Notebook: a minibinder for a Pontibacter cyclic nucleotide-binding domain-containing protein

Target, cyclic nucleotide-binding domain-containing protein from Pontibacter: MSVRDFIKRGMIEGESETLDRGSCIFRQGEEVSFFYLVTQGRVALTDYTTGKDEQAVAPPDYLLGITDLLHDTYSFTAYTLEHTELIRIKREAIKKALHENPMLRLYLLKMMSWEASLTNTAFE
Binder, the starting 63-residue design: MAEEFMKRVLGLIKLLGLSSKQAKDLLDDIEDEIDENGGKDFFVSKEDFKEVKKAYAEYKREN

Computed backbone of the complex, before any changes:
């Protein structure tokens, strides 16, 4: 069961947002307060600390910022590459869902692992 | 990747305040997935996962 499924069932509260192309969703170094589910459009993730200006494109239903659940600040800057629709989810809502739902913990770990594998290829 | 995965698993256990039972269940579920598909979804091997289990044992002993 995915994060989108949890939202549809009312188990995770989220707020819909729409952004034009080239909009900043969050910046590297900002406090982690929200995660964002991409429901339509394309988002690039960039890590400026590597000295590389390369970008990774988030896959469908990826929860932007999720690898920083365990950190204080965002590790990447996220920008829209086109007209993009998002669901904005409070950090506390994700923590509550993870505490209540063991299967979401596994899903999240898989998602974090996928992002780490992309930094091996896209951000190096 | 194994060290980063280890940190994510232990960090999640700590963040959520999982009981020993809940943490054991999480580790067992991860191991079952690795046994089933070779660690493809987590990008870690069974051998790498042994280090995660050792780290949890040390974490549990300290907490």
């Amino acid at each position: 069961m995915s994060v989108r499924d949890f939202i549809k069932r009312g188990m995770i509260e989220g707020e819909s947002e729409t952004l034009d192309r080239g909009s900043c969703i969050f910046r590297q170094g900002e406090e982690v307060s929200f995660f964002y589910l991409v429901t339509q459009g394309r988002v690039a993730l960039t890590d400026y600390t590597t000295g590389k200006d390369e970008q990774a494109v988030a896959p469908p239903d990826y929860l932007l910022g999720i690898t920083d659940l365990l950190h204080d600040t965002y590790s990447f800057t996220a920008y829209t590459l086109e007209h993009t629709e998002l669901i904005r989810i409070k950090r506390e809502a994700i923590k509550k869902a993870l505490h209540e739902n063991p299967m979401l913990r596994l899903y999240l770990l898989k998602m974090m692992s996928w992002e780490a594998s992309l930094t091996n290829t896209a951000f190096e | 990747m194994a060290e980063e995965f280890m940190k994510r698993v232990l960090g999640l256990i700590k963040l959520l305040g999982l009981s020993s039972k809940q943490a054991k269940d999480l580790l067992d579920d991860i191991e079952d997935e690795i046994d089933e598909n070779g660690g493809k979804d987590f990008f870690v091997s069974k051998e790498d996962f042994k280090e995660v289990k050792k780290a949890y044992a040390e974490y549990k002993r300290e907490n």

The site lies on target helices and is mostly greasy, with L69, L70, L98, L106, L109 and M112 exposed to the binder. Basic residues K95, R105 and K110 sit among them, and S113, W114, A116 and S117 lie toward one end. The binder covers it with helix 1 (R8, V9, L12, L15, L16), helix 2 (D29, I30, E33) and a loop (D41, F42, F43). All structures and effects here are expected from a prediction model, not measured, and may not reflect real binding.

The first candidate carries the mutation L15Y, in helix 1. Predicted affinity holds level, so the baseline stays as it is. L15 packs against the target's L69, L70 and K95, and Y15 meets the same three. Tyrosine is large and partly greasy, which probably lets it stand in for leucine here, without adding anything the model rewards.

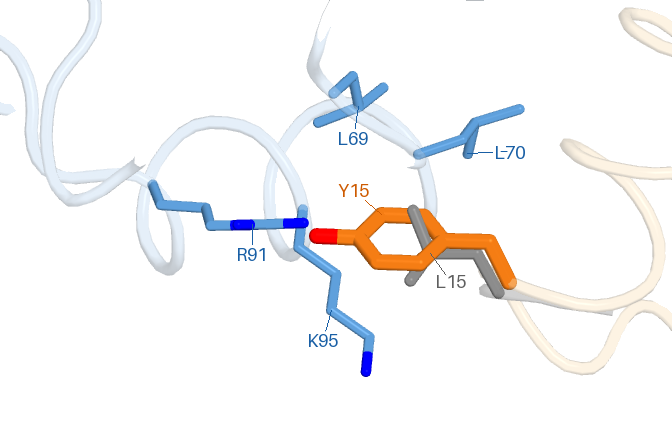
L15Y in close-up, with the old side chain gray, the new one orange and the target's L69, L70, R91 and K95 blue. Throughout, dashed lines are the polar contacts of just the one model drawn; the description keeps to bonds found in a majority of the models.

The next candidate has L26F, in helix 2. Predicted affinity rises, and F26 enters the baseline. L26 only grazes the target's R105, L106 and L109, whereas F26 rests firmly on all three. The larger aromatic ring likely fills space that leucine leaves open. Nearby, the binder's F5 gains contact with L109, while the backbone hydrogen bond from F42 to the target's S113 is lost.

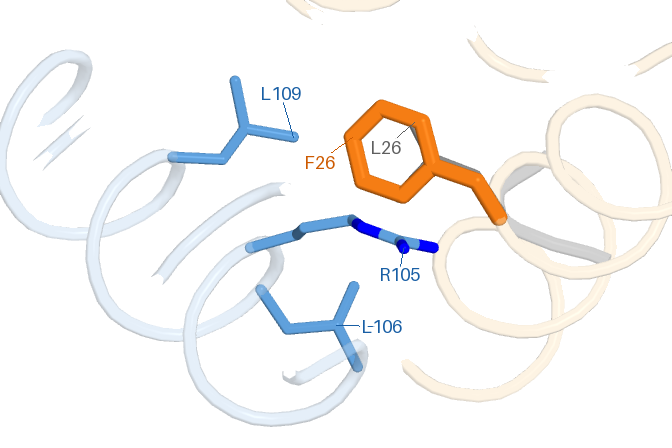
L26F beside the target's R105, L106 and L109.

Now R8L, near the start of helix 1. The predicted effect is positive, so the baseline now holds L8 as well as F26. R8 lies against the target's L70 and M112; L8 sits on L109 and M112 instead, and the binder's M1 picks up A116. A greasy side chain probably suits these greasy neighbors better than a charged one.

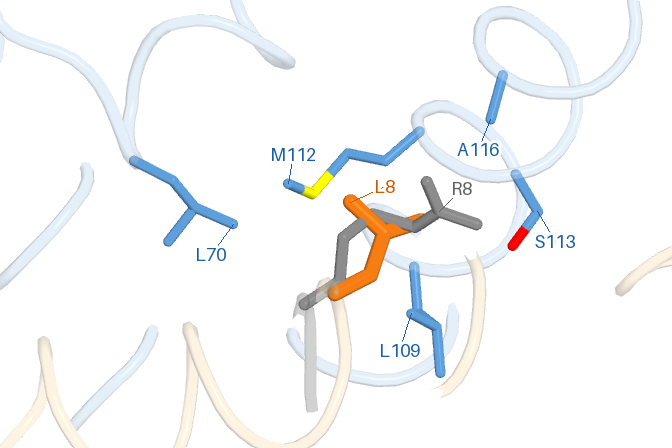
R8L beside the target's L70, L109, M112, S113 and A116.

Q22E, in helix 2, is the following mutation. No real change in predicted affinity appears, and the baseline keeps Q22. The glutamine has only a light touch on the target's H99 and R105, and the glutamate only a light touch on R105. An acid near an arginine sounds attractive, but no salt bridge forms in the model, and so slight a contact probably has little to give.

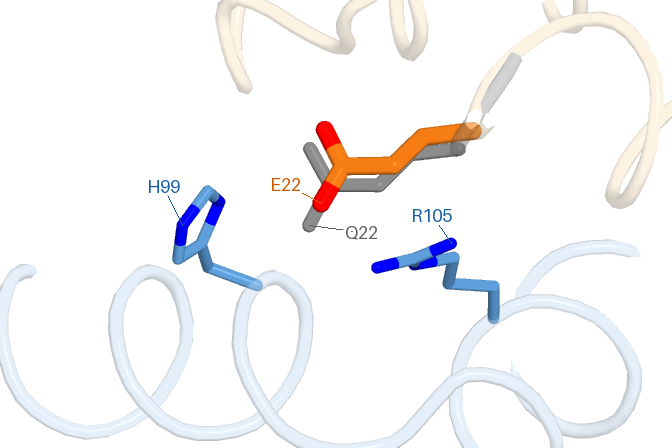
Q22E beside the target's H99 and R105.

This candidate combines L15F with F26L, which returns position 26 to its original leucine. Predicted affinity falls sharply, and the baseline is unchanged. F15 keeps all of L15's contacts with the target's L69, L70 and K95, while L26 holds R105 but loses L109. M1 and F5 also lose contacts. The smaller side chain at 26 may account for part of the drop, but the pair is not separated, so F15 cannot be judged alone.

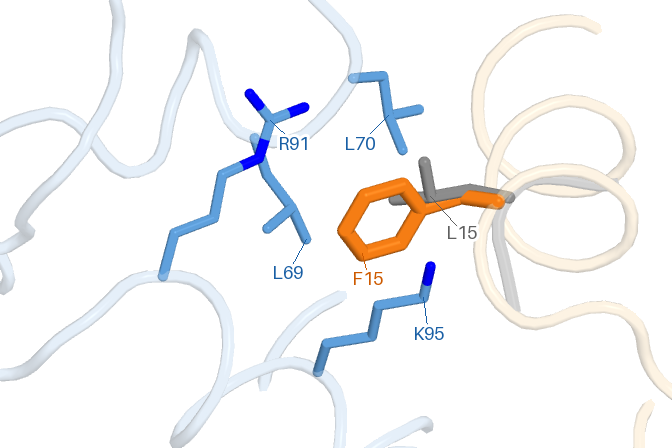
L15F beside the target's L69, L70, R91 and K95.

Two loop mutations come together next: D41N and F42L. They are expected to hurt, and the baseline keeps D41 and F42. D41 forms a salt bridge with the target's K110; N41 still touches that lysine but has no charge to pair with it. L42 keeps contact with L109 and K110, adds L106, and makes a backbone hydrogen bond to S113. The lost charge pair is a plausible cause, though the two changes cannot be told apart.

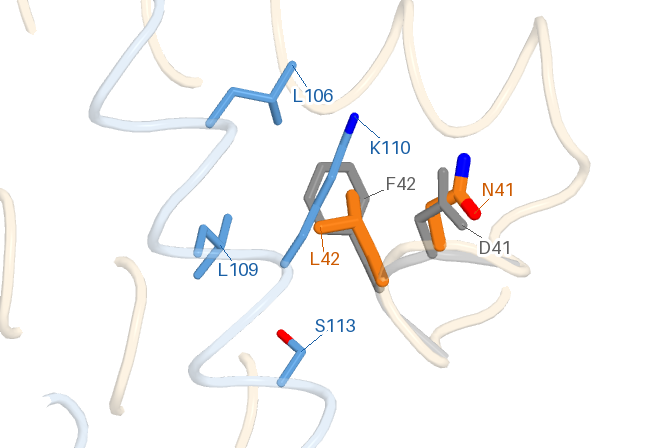
D41N and F42L beside the target's L106, L109, K110 and S113.

L16H and Q22S form the next candidate. Predicted affinity decreases by a wide margin, and neither mutation is kept. L16, in helix 1, packs against the target's K95 and L98; H16 holds L98 and reaches H99 but loses K95. S22 has no steady contact, though Q22 had little to lose. Swapping a greasy side chain for a more polar one at 16 is the likelier problem, an inference the paired test cannot confirm.

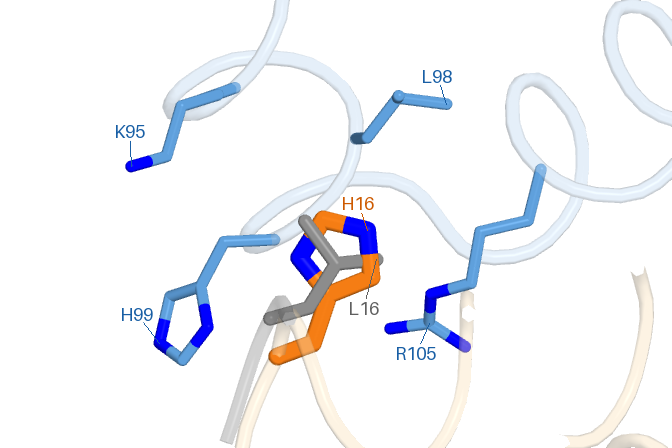
L16H beside the target's K95, L98, H99 and R105.

Here the pair is D29A, in helix 2, and F43Y, in the loop. Predicted affinity increases, and both mutations join L8 and F26 in the baseline. D29 lies against the target's L106, which A29 hardly meets. Y43 retains F43's contacts with S113, W114 and S117. Removing an acid from beside a leucine may help, as may tyrosine's added polar group near the serines; the contacts do not settle which matters. Elsewhere, L16 gains H99 and R105, and F42 gains L106.

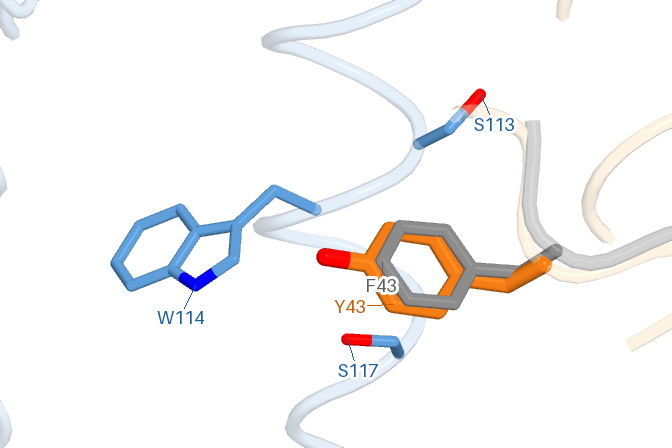
F43Y beside the target's S113, W114 and S117.

L16Q is tried with F42L. The predicted effect is negative, and the baseline stands. L16 now packs against the target's L98, H99 and R105. Q16 makes a hydrogen bond to R105 but gives up L98 and H99, while L42 keeps all of F42's contacts. The salt bridge from D41 to K110 also disappears. One polar bond probably does not repay the lost greasy contact, although F42L may contribute too.

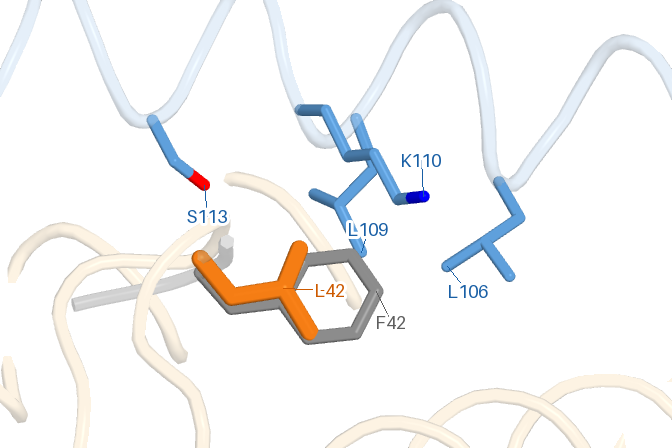
F42L beside the target's L106, L109, K110 and S113.

L8R puts the original arginine back into the current baseline. Predicted affinity falls, and L8 stays. R8 touches the target's L70 and M112 but not L109, and contacts from M1 to A116 and from L12 to M112 are lost. This agrees with the earlier R8L result: a charged side chain seems a poorer match for this greasy patch.

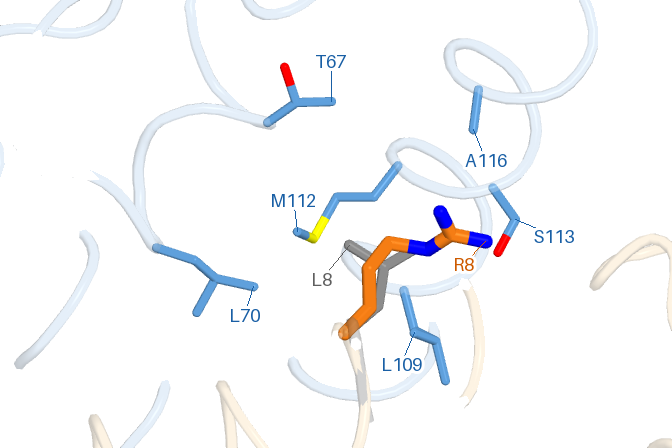
L8R beside the target's T67, L70, L109, M112, S113 and A116.

F42N changes the loop phenylalanine alone. It is expected to hurt badly, and F42 remains. F42 packs against the target's L106, L109 and K110; N42 loses all three and only brushes S117. D41 loses its contact and salt bridge with K110 as well. A small polar side chain likely cannot replace a large aromatic one over these leucines.

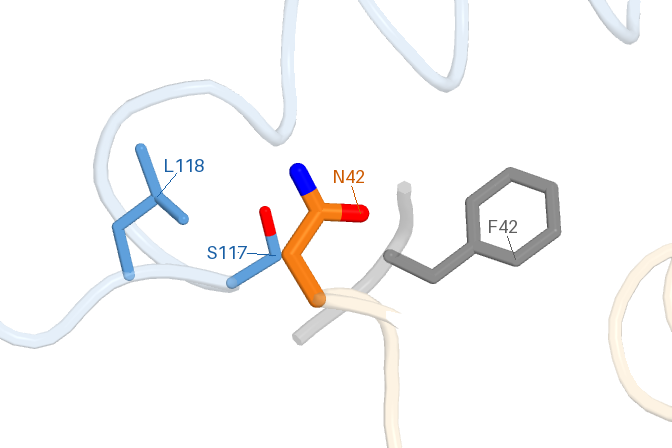
F42N, with the old binder laid onto the new pose, beside the target's S117 and L118.

L12K, in the middle of helix 1, is next. Predicted affinity drops steeply, and L12 is retained. L12 sits on the target's L70 and M112. With K12 the model no longer places the binder reliably, so the new contacts cannot be read. A positive charge set among greasy residues is a likely reason.

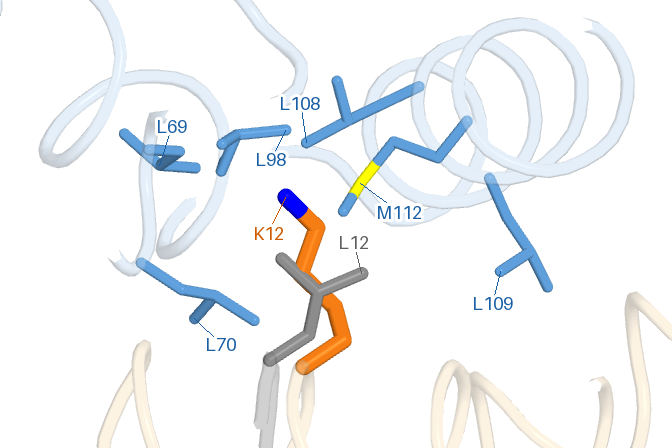
L12K beside the target's L69, L70, L98, L108, L109 and M112.

The next candidate joins L16D to F42L. The predicted loss is large, and the baseline does not move. D16 forms a salt bridge with the target's R105 but loses L98 and H99. L42 keeps L109 and K110, drops L106, and gains a backbone hydrogen bond to S113. D41 loses its salt bridge with K110. The new charge pair apparently does not make up for leucine's greasy contact, but the shares of the two mutations remain unknown.

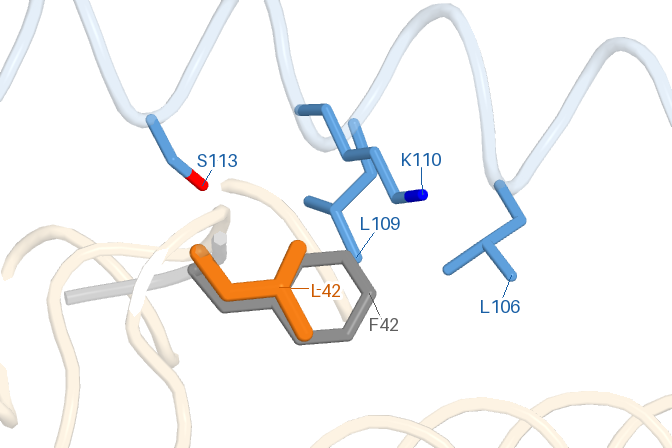
F42L, from the candidate that also carries L16D, beside the target's L106, L109, K110 and S113.

F42V tests a smaller greasy side chain at the loop position. Predicted affinity falls far below the baseline, which keeps F42. V42 only skims the target's K110 and S113 and no longer reaches L106 or L109. M1 loses A116, and L16 loses H99 and R105. Valine is greasy but probably too small to fill the place of phenylalanine.

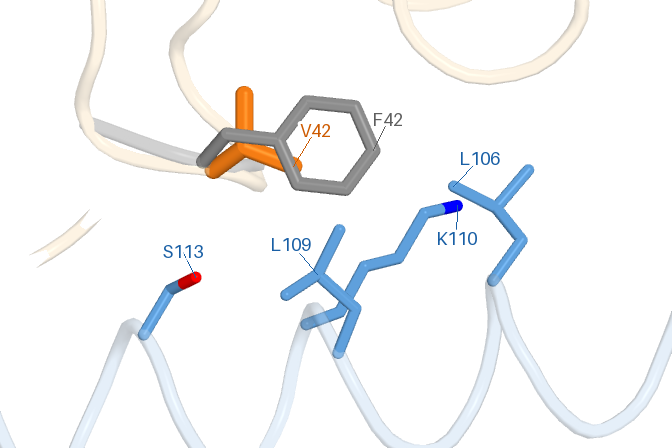
F42V beside the target's L106, L109, K110 and S113.

L12R and L16R place two arginines on helix 1. The predicted effect is strongly negative, and both leucines stay. In the baseline, L12 covers the target's L70 and M112, and L16 covers L98, H99 and R105. The model gives no dependable placement for the double variant. Added positive charge near the target's own R105 and K95 is a reasonable suspect, though the two changes are not separated.

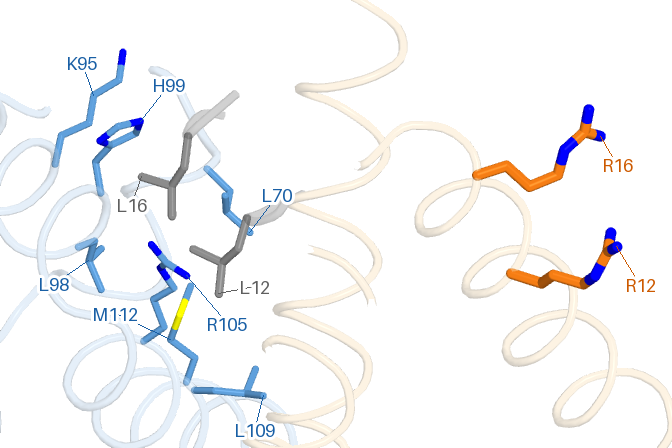
L12R and L16R, with the variant laid onto the baseline's pose, beside the target's L70, K95, L98, H99, R105, L109 and M112.

The last candidate is L15A. Predicted affinity falls heavily, and L15 is kept. A15 loses the target's L69 and only lightly meets L70 and K95; L16 also loses H99 and R105. Alanine is probably too small to cover this spot.

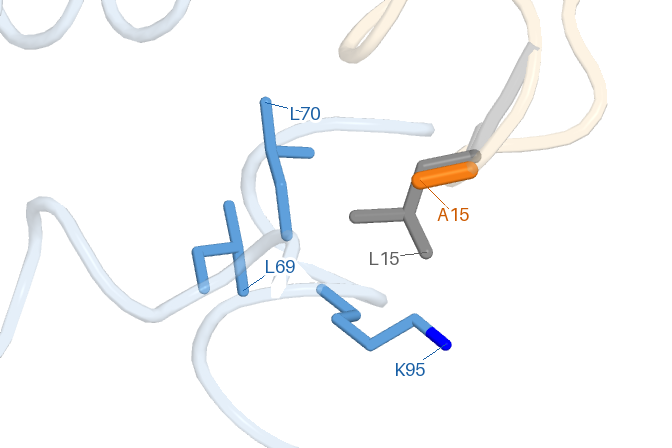
L15A beside the target's L69, L70 and K95.

The overall best is therefore the baseline carrying R8L, L26F, D29A and F43Y, with predicted affinity far above that of the starting design.

Final binder: MAEEFMKLVLGLIKLLGLSSKQAKDFLDAIEDEIDENGGKDFYVSKEDFKEVKKAYAEYKREN

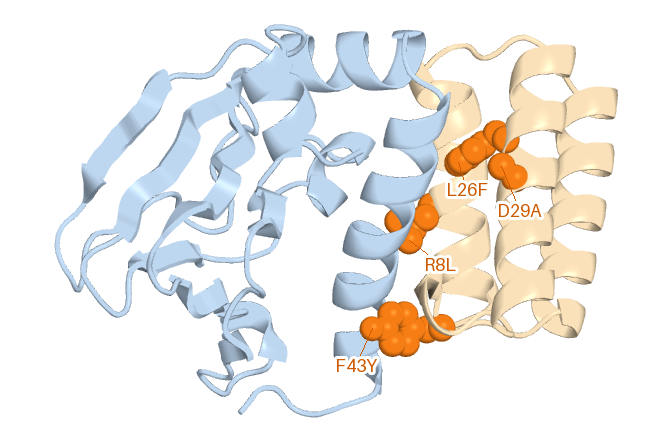
The whole final complex, with the target pale blue, the binder pale orange and the side chains that differ from the start as orange spheres.

The predictions favor a binder that lays a continuous greasy face across this site. On helix 1, position 8 favors leucine over arginine in both tests, and position 12 needs a greasy side chain, since lysine alone is predicted to be very costly. Position 15 needs bulk: leucine and tyrosine rank alike, alanine does poorly, and phenylalanine remains unresolved. Leucine is the safest choice at 16, where histidine, glutamine, aspartate and arginine all accompany losses, though always beside a second mutation.

On helix 2, phenylalanine at 26 is favored over leucine. In the loop, position 42 wants phenylalanine; asparagine and valine each fail badly alone in the model, while leucine appears only in losing pairs. D41 and E33 can both pair with the target's K110, and keeping D41 looks prudent, although its one replacement came with F42L. Alanine at 29 and tyrosine at 43 are favored as a pair, with their separate value unknown. What to avoid is charge or small side chains where the target's leucines and M112 need cover: even a new bond to R105 accompanies a predicted loss when it replaces L16.